A tyrosine with a run of other aromatic residues close behind it marks the site we are looking at, on a 4-vinyl reductase 4VR domain-containing protein.

Here is that target: MIEKVGYFLGKLVKVEDGLSGLKKGFEKFFNELKEFQDFEFSAKITEDKLITKSKCPIHKYFGFYCDKFCLSFVEGFARAYGVTKVRRVERQPKSDYCVFEFEI

And here is the starting design, a helical minibinder of 82 residues: NQEEKLEKFFQKIVKKMKTPEQAIRAAKFLLIFAASGTEAAKKVVRKGIEKLEEFLKKNKKKTSKEEREILEKLIEKIKELL

Here is the predicted structure of the unmutated complex.
Amino acid sequence: MIEKVGYFLGKLVKVEDGLSGLKKGFEKFFNELKEFQDFEFSAKITEDKLITKSKCPIHKYFGFYCDKFCLSFVEGFARAYGVTKVRRVERQPKSDYCVFEFEI
Amino acid sequence: NQEEKLEKFFQKIVKKMKTPEQAIRAAKFLLIFAASGTEAAKKVVRKGIEKLEEFLKKNKKKTSKEEREILEKLIEKIKELL
């Protein structure tokens, strides 16, 4: 269910497919979050991978989401852009940042 | 408790719900909460739907047709998950 929500929201902001499109989609989505608190987001494409790095307050308020749903949301969001390989390589709070890698 | 934490986060979102763009953003977050499926999240989401519908009613002049359609579509999808 949360994966389908991610897909819907990814489609809602999409301007192009692929890793470049996904980068722009995440940037737009996370720009909406910056109004709340110490949200930090960065993304770069290198060697045919998109790497995202984020710091968000959701784990303080809704840690269950980070444990159970966040990866599925991100997978759905990426699928809207034709990006099907997703790994969460680091996550808060054990790391200072959540880090995801994306490949077609 | 989890419901109290979710309510506090939602109140921050609602406090900044003055423009149609901010209302659409709030609806996006409510959709994520509703999809989690917990009863605590559903309680917060039901309150959130009331605020969104109130916003639409009170802000007809400030809301474009496109913005109204997006917001109504988001509300409909949220209700499907409840």

Every structure here is predicted, and every binding outcome is computed from those models rather than measured.

That tyrosine is the target's Tyr61, and the binder's first helix lies against it and neighbouring Phe62. The second helix crosses a largely hydrophobic target surface that includes Val5, Phe36 and Tyr65, while the fourth rests on target Phe8.

We begin with p.Gln2Met, and the prediction is essentially unchanged. Glutamine and methionine both lean on target Phe62 from the first helix, while binder Lys5 loses touch with target Tyr61. The starting design remains the current lead.

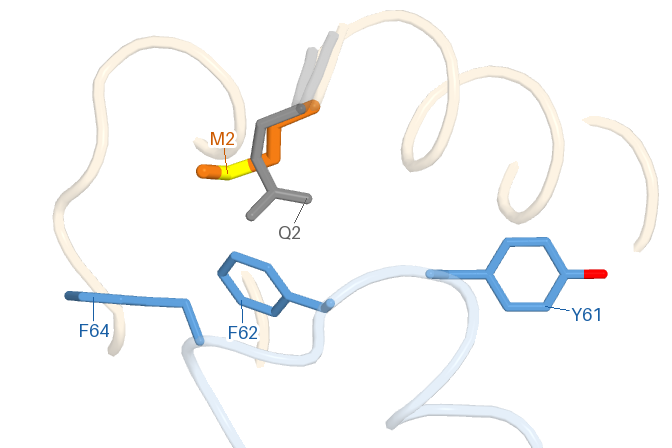
Here is p.Gln2Met beside target Tyr61, Phe62 and Phe64, with the old side chain gray, the new one orange and target residues blue. Each close-up shows one of several predicted models, with close polar atoms joined by dashes; only those that persist from model to model count as bonds in the text.

Trial two, p.Arg25Ala, brings a predicted gain. This second-helix arginine forms a salt bridge with target Glu35 and touches Glu32 and Phe36. Alanine keeps only Phe36, but binder Lys16 and Gln22 now reach that ring too, so removing the long side chain may make room for them. We carry Ala25 forward.

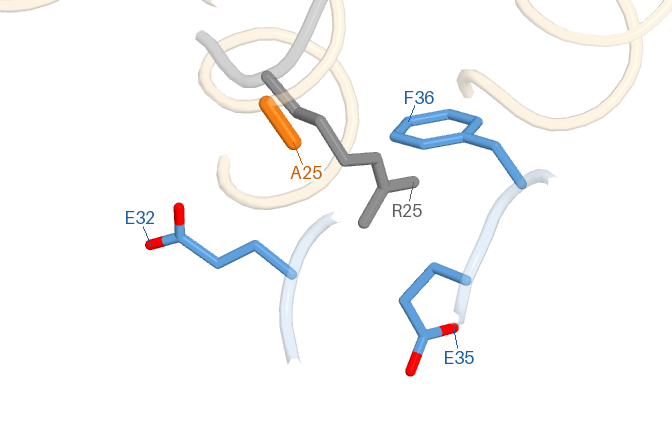
We see p.Arg25Ala with target Glu32, Glu35 and Phe36.

With p.Phe29Ala we get a predicted loss. In the current lead, this second-helix ring sits against target Leu33, Phe39 and Ile58. With alanine the binder cannot be placed reliably, presumably because a methyl group leaves that hydrophobic space unfilled.

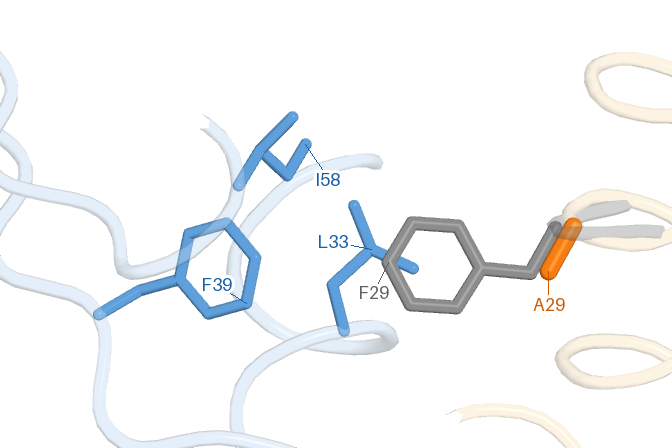
Target Leu33, Phe39 and Ile58 accompany p.Phe29Ala.

Next, p.Gln2Val leaves the prediction level. Valine meets target Phe62 as glutamine does, while binder Ile32 slips off target Leu9. We keep the glutamine.

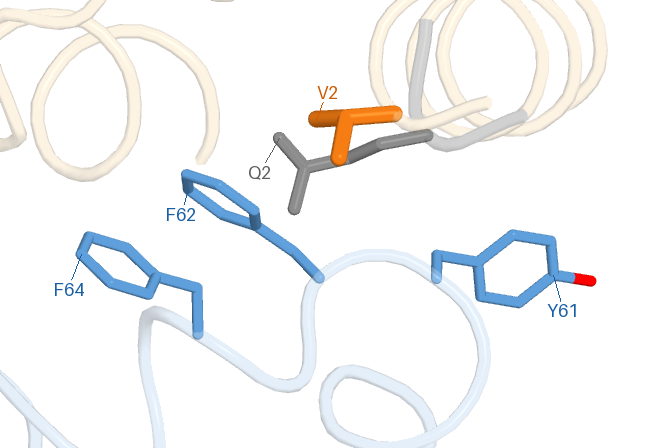
This is p.Gln2Val near target Tyr61, Phe62 and Phe64.

Trial five, p.Lys77Asn, also makes no real predicted difference. Lysine lies along target Phe8 from the fourth helix, whereas the shorter asparagine only grazes it, suggesting that this contact contributes little. The current lead stands.

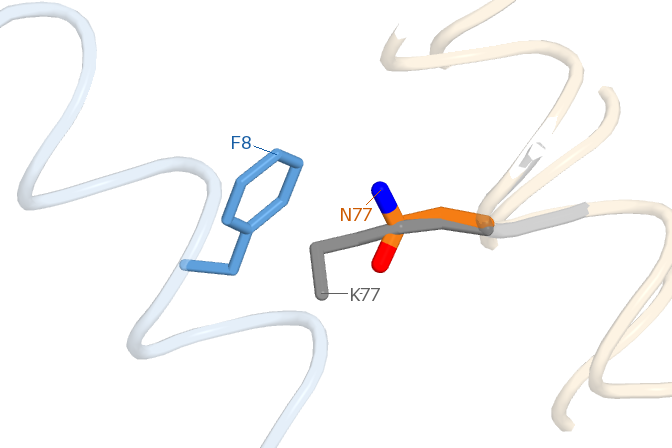
Here p.Lys77Asn appears beside target Phe8.

For p.Leu74Pro, the result is a large predicted loss. Leucine covers target Phe8, and with proline no dependable arrangement emerges. Proline lacks the backbone amide hydrogen a helix uses, so it probably disturbs the fourth helix as well as removing that contact.

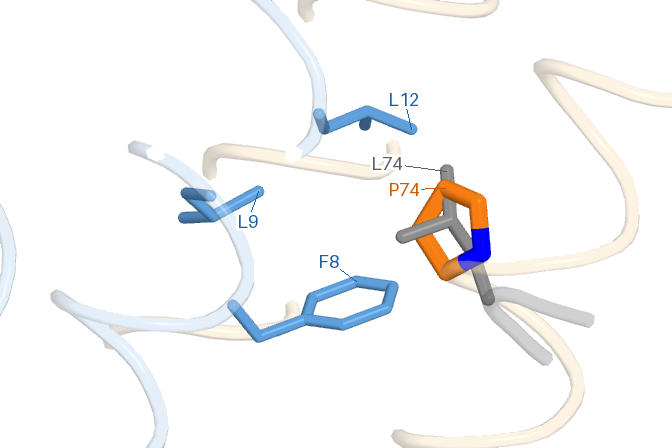
We see p.Leu74Pro with target Phe8, Leu9 and Leu12.

Trial seven combines p.Phe9Gln + p.Phe29Met + p.Ala35Tyr + p.Thr38Ile, for a large predicted loss. Beforehand, binder Phe9 touches target Gln37 and Tyr61, and binder Phe29 fills the patch around target Leu33. Binder Ala35 meets target Ile2 and Val5, and the loop residue Thr38 meets target Phe64. Afterwards, the binder's placement is uncertain. Lost rings and crowding at position 35 are plausible causes, but we cannot separate them.

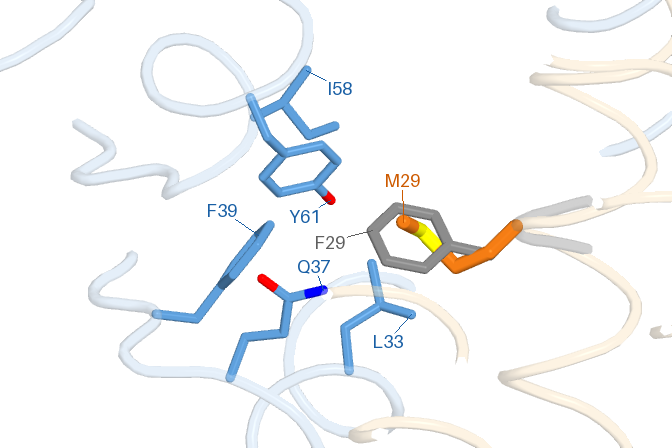
From this set, p.Phe29Met is drawn with target Leu33, Gln37, Phe39, Ile58 and Tyr61.

Trial eight combines p.Lys5Tyr + p.Lys16Arg + p.Gln22Val + p.Leu81Val, for a predicted gain. Where Lys5 rests on target Tyr61, tyrosine also reaches Phe62 and hydrogen-bonds to Gln37. Further along the first helix, Arg16 gives up lysine's hydrogen bond to the backbone of target Phe36, and binder Lys12 takes it over, releasing target Tyr61. In the second helix, Val22 keeps target Phe36 and adds Glu35, while in the fourth, Val81 only skims target Val5, as leucine does. A tyrosine seems well suited to this aromatic and polar edge, but no mutation is isolated. All four enter the current lead.

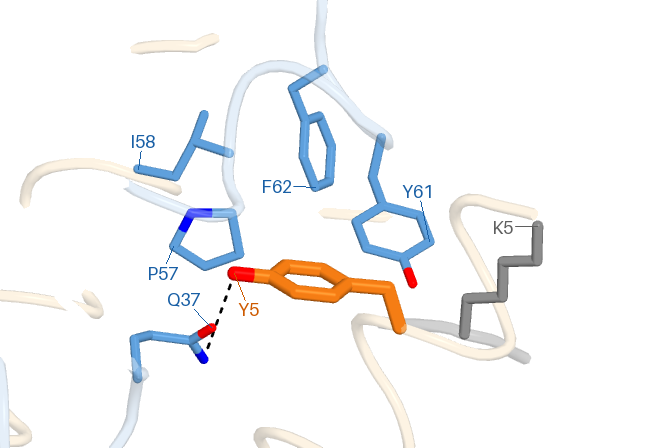
With the old binder laid onto the new pose, p.Lys5Tyr appears among target Gln37, Pro57, Ile58, Tyr61 and Phe62.

Now p.Gln2Met returns and yields a predicted gain. Methionine keeps the contact with target Phe62 but drops glutamine's hydrogen bond to the Tyr61 backbone, and binder Tyr5 leaves Phe62. These contacts do not explain the gain, though the earlier neutral result suggests it depends on the mutations adopted since. Met2 stays.

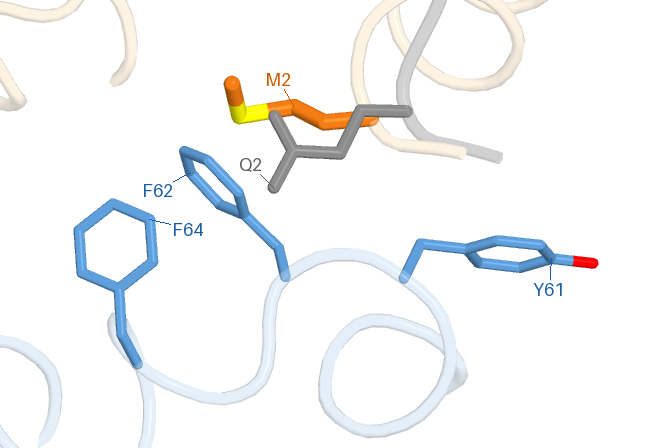
Target Tyr61, Phe62 and Phe64 frame p.Gln2Met.

Trial ten is p.Ile32Val, a predicted gain that we carry forward. From the second helix, isoleucine touches the target's Leu9, Phe29, Tyr65 and Phe73, and valine retains only Phe73. Meanwhile binder Tyr5 picks up target Ile58, and binder Phe9 picks up target Leu33. Perhaps the smaller side chain lets the helices settle differently.

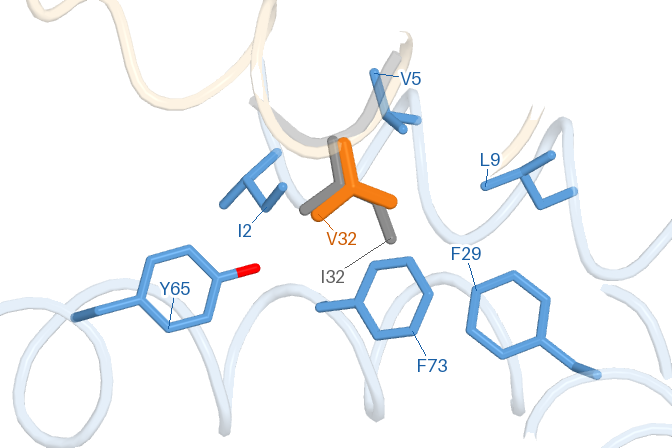
Here is p.Ile32Val among target Ile2, Val5, Leu9, Phe29, Tyr65 and Phe73.

At the binder's amino terminus, p.Asn1Gln produces a predicted loss. The longer glutamine rests on target Tyr61, which asparagine only brushes, but binder Phe9 loses target Leu33. An added local contact does not guarantee a better interface.

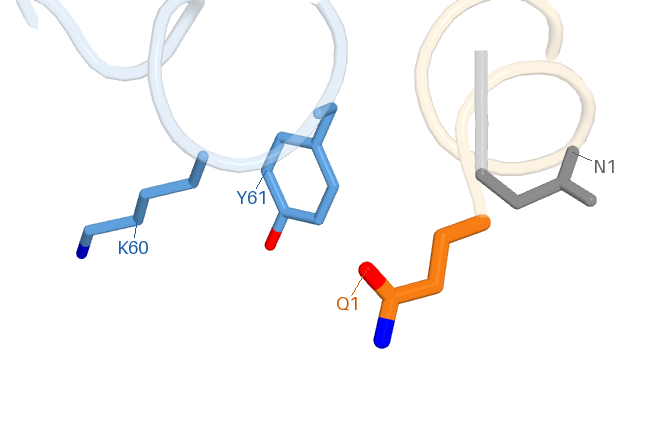
We see p.Asn1Gln beside target Lys60 and Tyr61.

Trial twelve, p.Lys77Phe, comes out as a predicted loss. The ring keeps lysine's contact with target Phe8 and adds Val5, which looks chemically sensible. Across the interface, some contacts form, but binder Tyr5 loses target Ile58 and binder Phe9 loses target Leu33. The contacts alone give no clear cause.

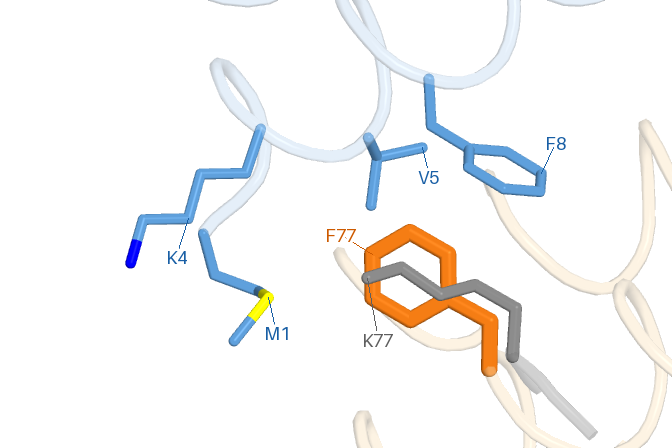
This is p.Lys77Phe with target Met1, Lys4, Val5 and Phe8.

Together, p.Asn1Gln + p.Lys77Phe give a predicted loss as well. Phe77 again spans target Val5 and Phe8, while Gln1 hardly reaches target Tyr61. Binder Ser36 gains target Tyr65, and binder Phe9 again leaves Leu33. Neither mutation is kept.

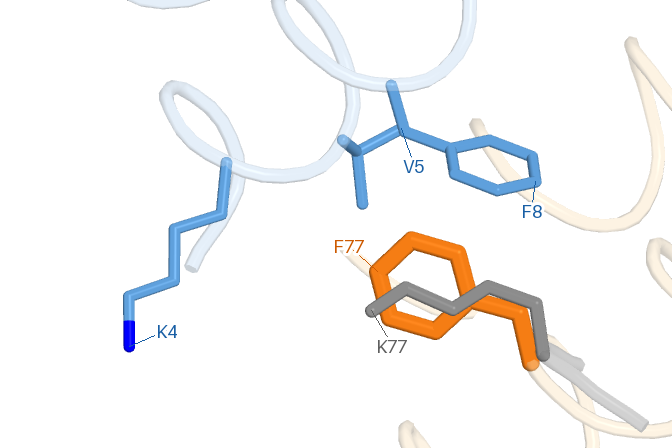
From this pair, p.Lys77Phe is shown with target Lys4, Val5 and Phe8.

In the fourth helix, p.Ile70Glu leads to a predicted loss. Isoleucine has no consistent target contact, whereas glutamate lies against target Leu12, and binder Phe9 once more loses Leu33. A charge beside a leucine is probably a poor match, and isoleucine may also support the binder's own fold.

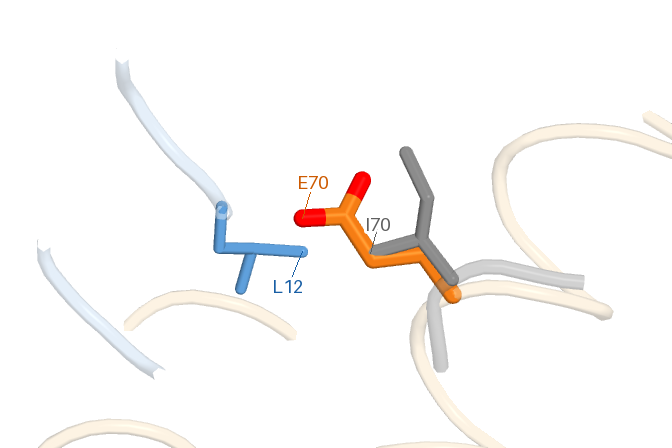
Target Leu12 is drawn beside p.Ile70Glu.

Trial fifteen, p.Ala35Met, ends in a large predicted loss. Alanine tucks against target Ile2 and Val5, and methionine leaves the binder without a trustworthy placement. Space here looks tight, which would also fit the earlier set containing tyrosine at this position.

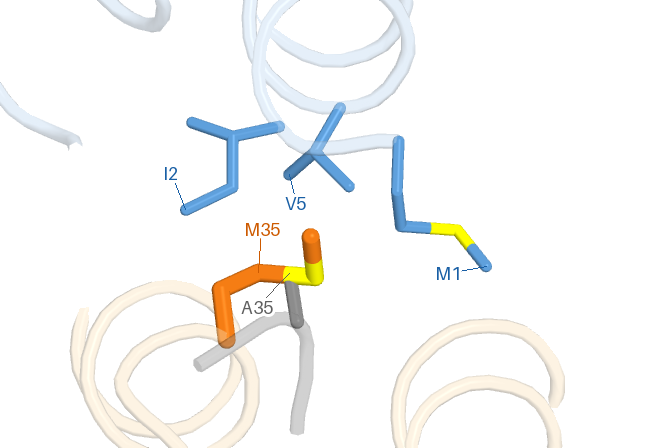
Here is p.Ala35Met near target Met1, Ile2 and Val5.

Together, p.Ser36Thr + p.Lys77Phe give a predicted gain. In the second helix, serine scarcely meets target Phe69, while threonine, with its extra methyl group, nestles among Phe62, Tyr65 and Phe69. Phe77 again adds target Val5, and the backbones of binder Met2 and target Tyr61 form a hydrogen bond. Since Phe77 alone is a loss on this same design, threonine probably makes the difference, by itself or in partnership with it. Both join the current lead.

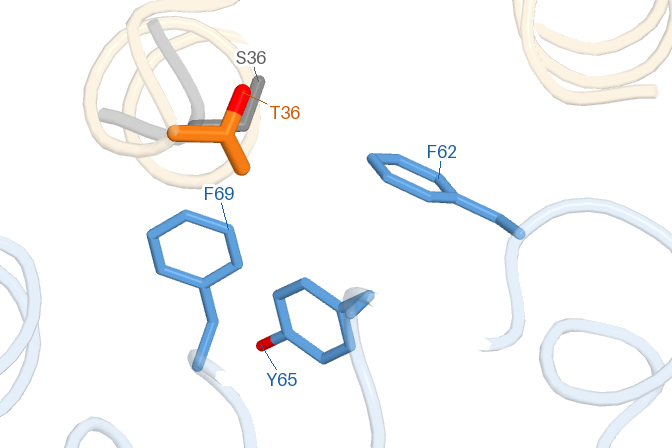
From this pair, p.Ser36Thr is shown with target Phe62, Tyr65 and Phe69.

With p.Leu74Ile, the prediction holds steady. Both side chains cover target Phe8 and Leu12, as we might expect from their similar size and hydrophobicity. Leucine stays.

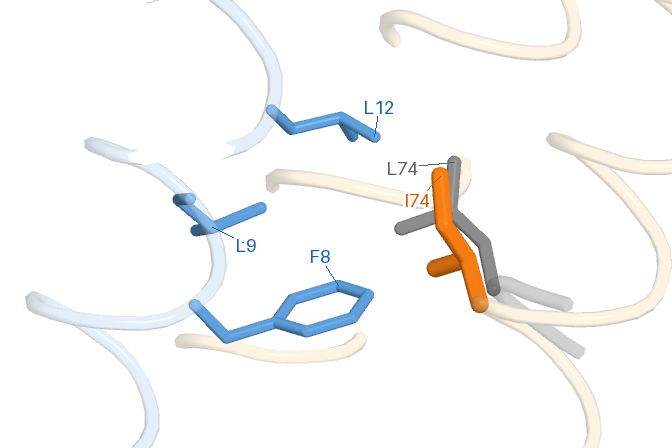
We see p.Leu74Ile with target Phe8, Leu9 and Leu12.

Trial eighteen, p.Phe9Leu, registers a predicted loss. The first-helix phenylalanine rests on target Phe36, whereas leucine meets Gln37 instead, and binder Ala25 also loses Phe36. Poorer coverage of that ring is a likely reason.

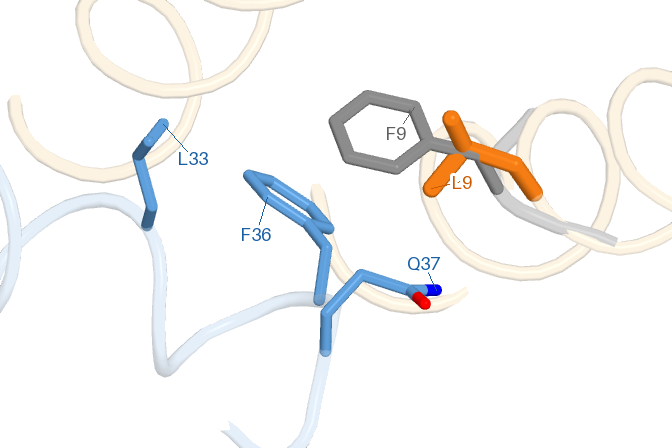
Target Leu33, Phe36 and Gln37 accompany p.Phe9Leu.

So the best design is the one from trial sixteen, a large predicted gain over the start, with a confidently modelled interface. It carries p.Gln2Met + p.Lys5Tyr + p.Lys16Arg + p.Gln22Val + p.Arg25Ala + p.Ile32Val + p.Ser36Thr + p.Lys77Phe + p.Leu81Val.

Its sequence is: NMEEYLEKFFQKIVKRMKTPEVAIAAAKFLLVFAATGTEAAKKVVRKGIEKLEEFLKKNKKKTSKEEREILEKLIEFIKEVL

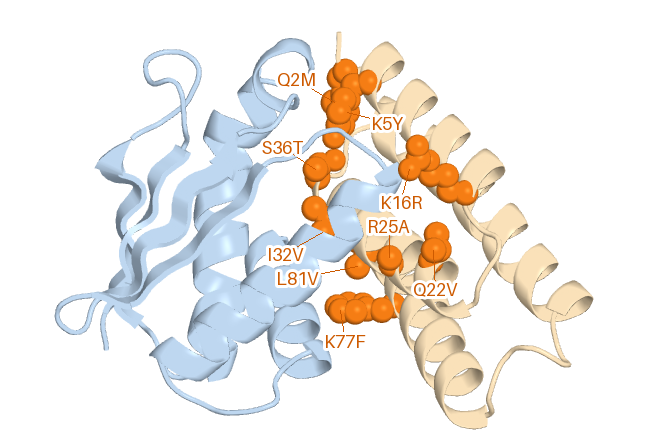
The whole complex shows the target in pale blue and the binder in pale orange, with side chains that differ from the start as orange spheres.

What does this target want from a binder? The predictions favor enclosing its Phe36, with phenylalanines at binder positions 9 and 29 and a small alanine at 25. Around its Tyr61 and Phe62, they favor Met2 and Tyr5, although the methionine depends on context and the tyrosine is tested only in a group. Against its Tyr65, Phe69 and Phe73, they favor compact, branched side chains, Val32 and Thr36. Binder position 35 is best kept small, and position 74 suits leucine or isoleucine over target Phe8, while Phe77 is favored only alongside Thr36.

The predictions argue against removing the rings at binder positions 9 and 29, lengthening the side chain at 1, adding bulk at 35, or placing glutamate at 70 or proline at 74.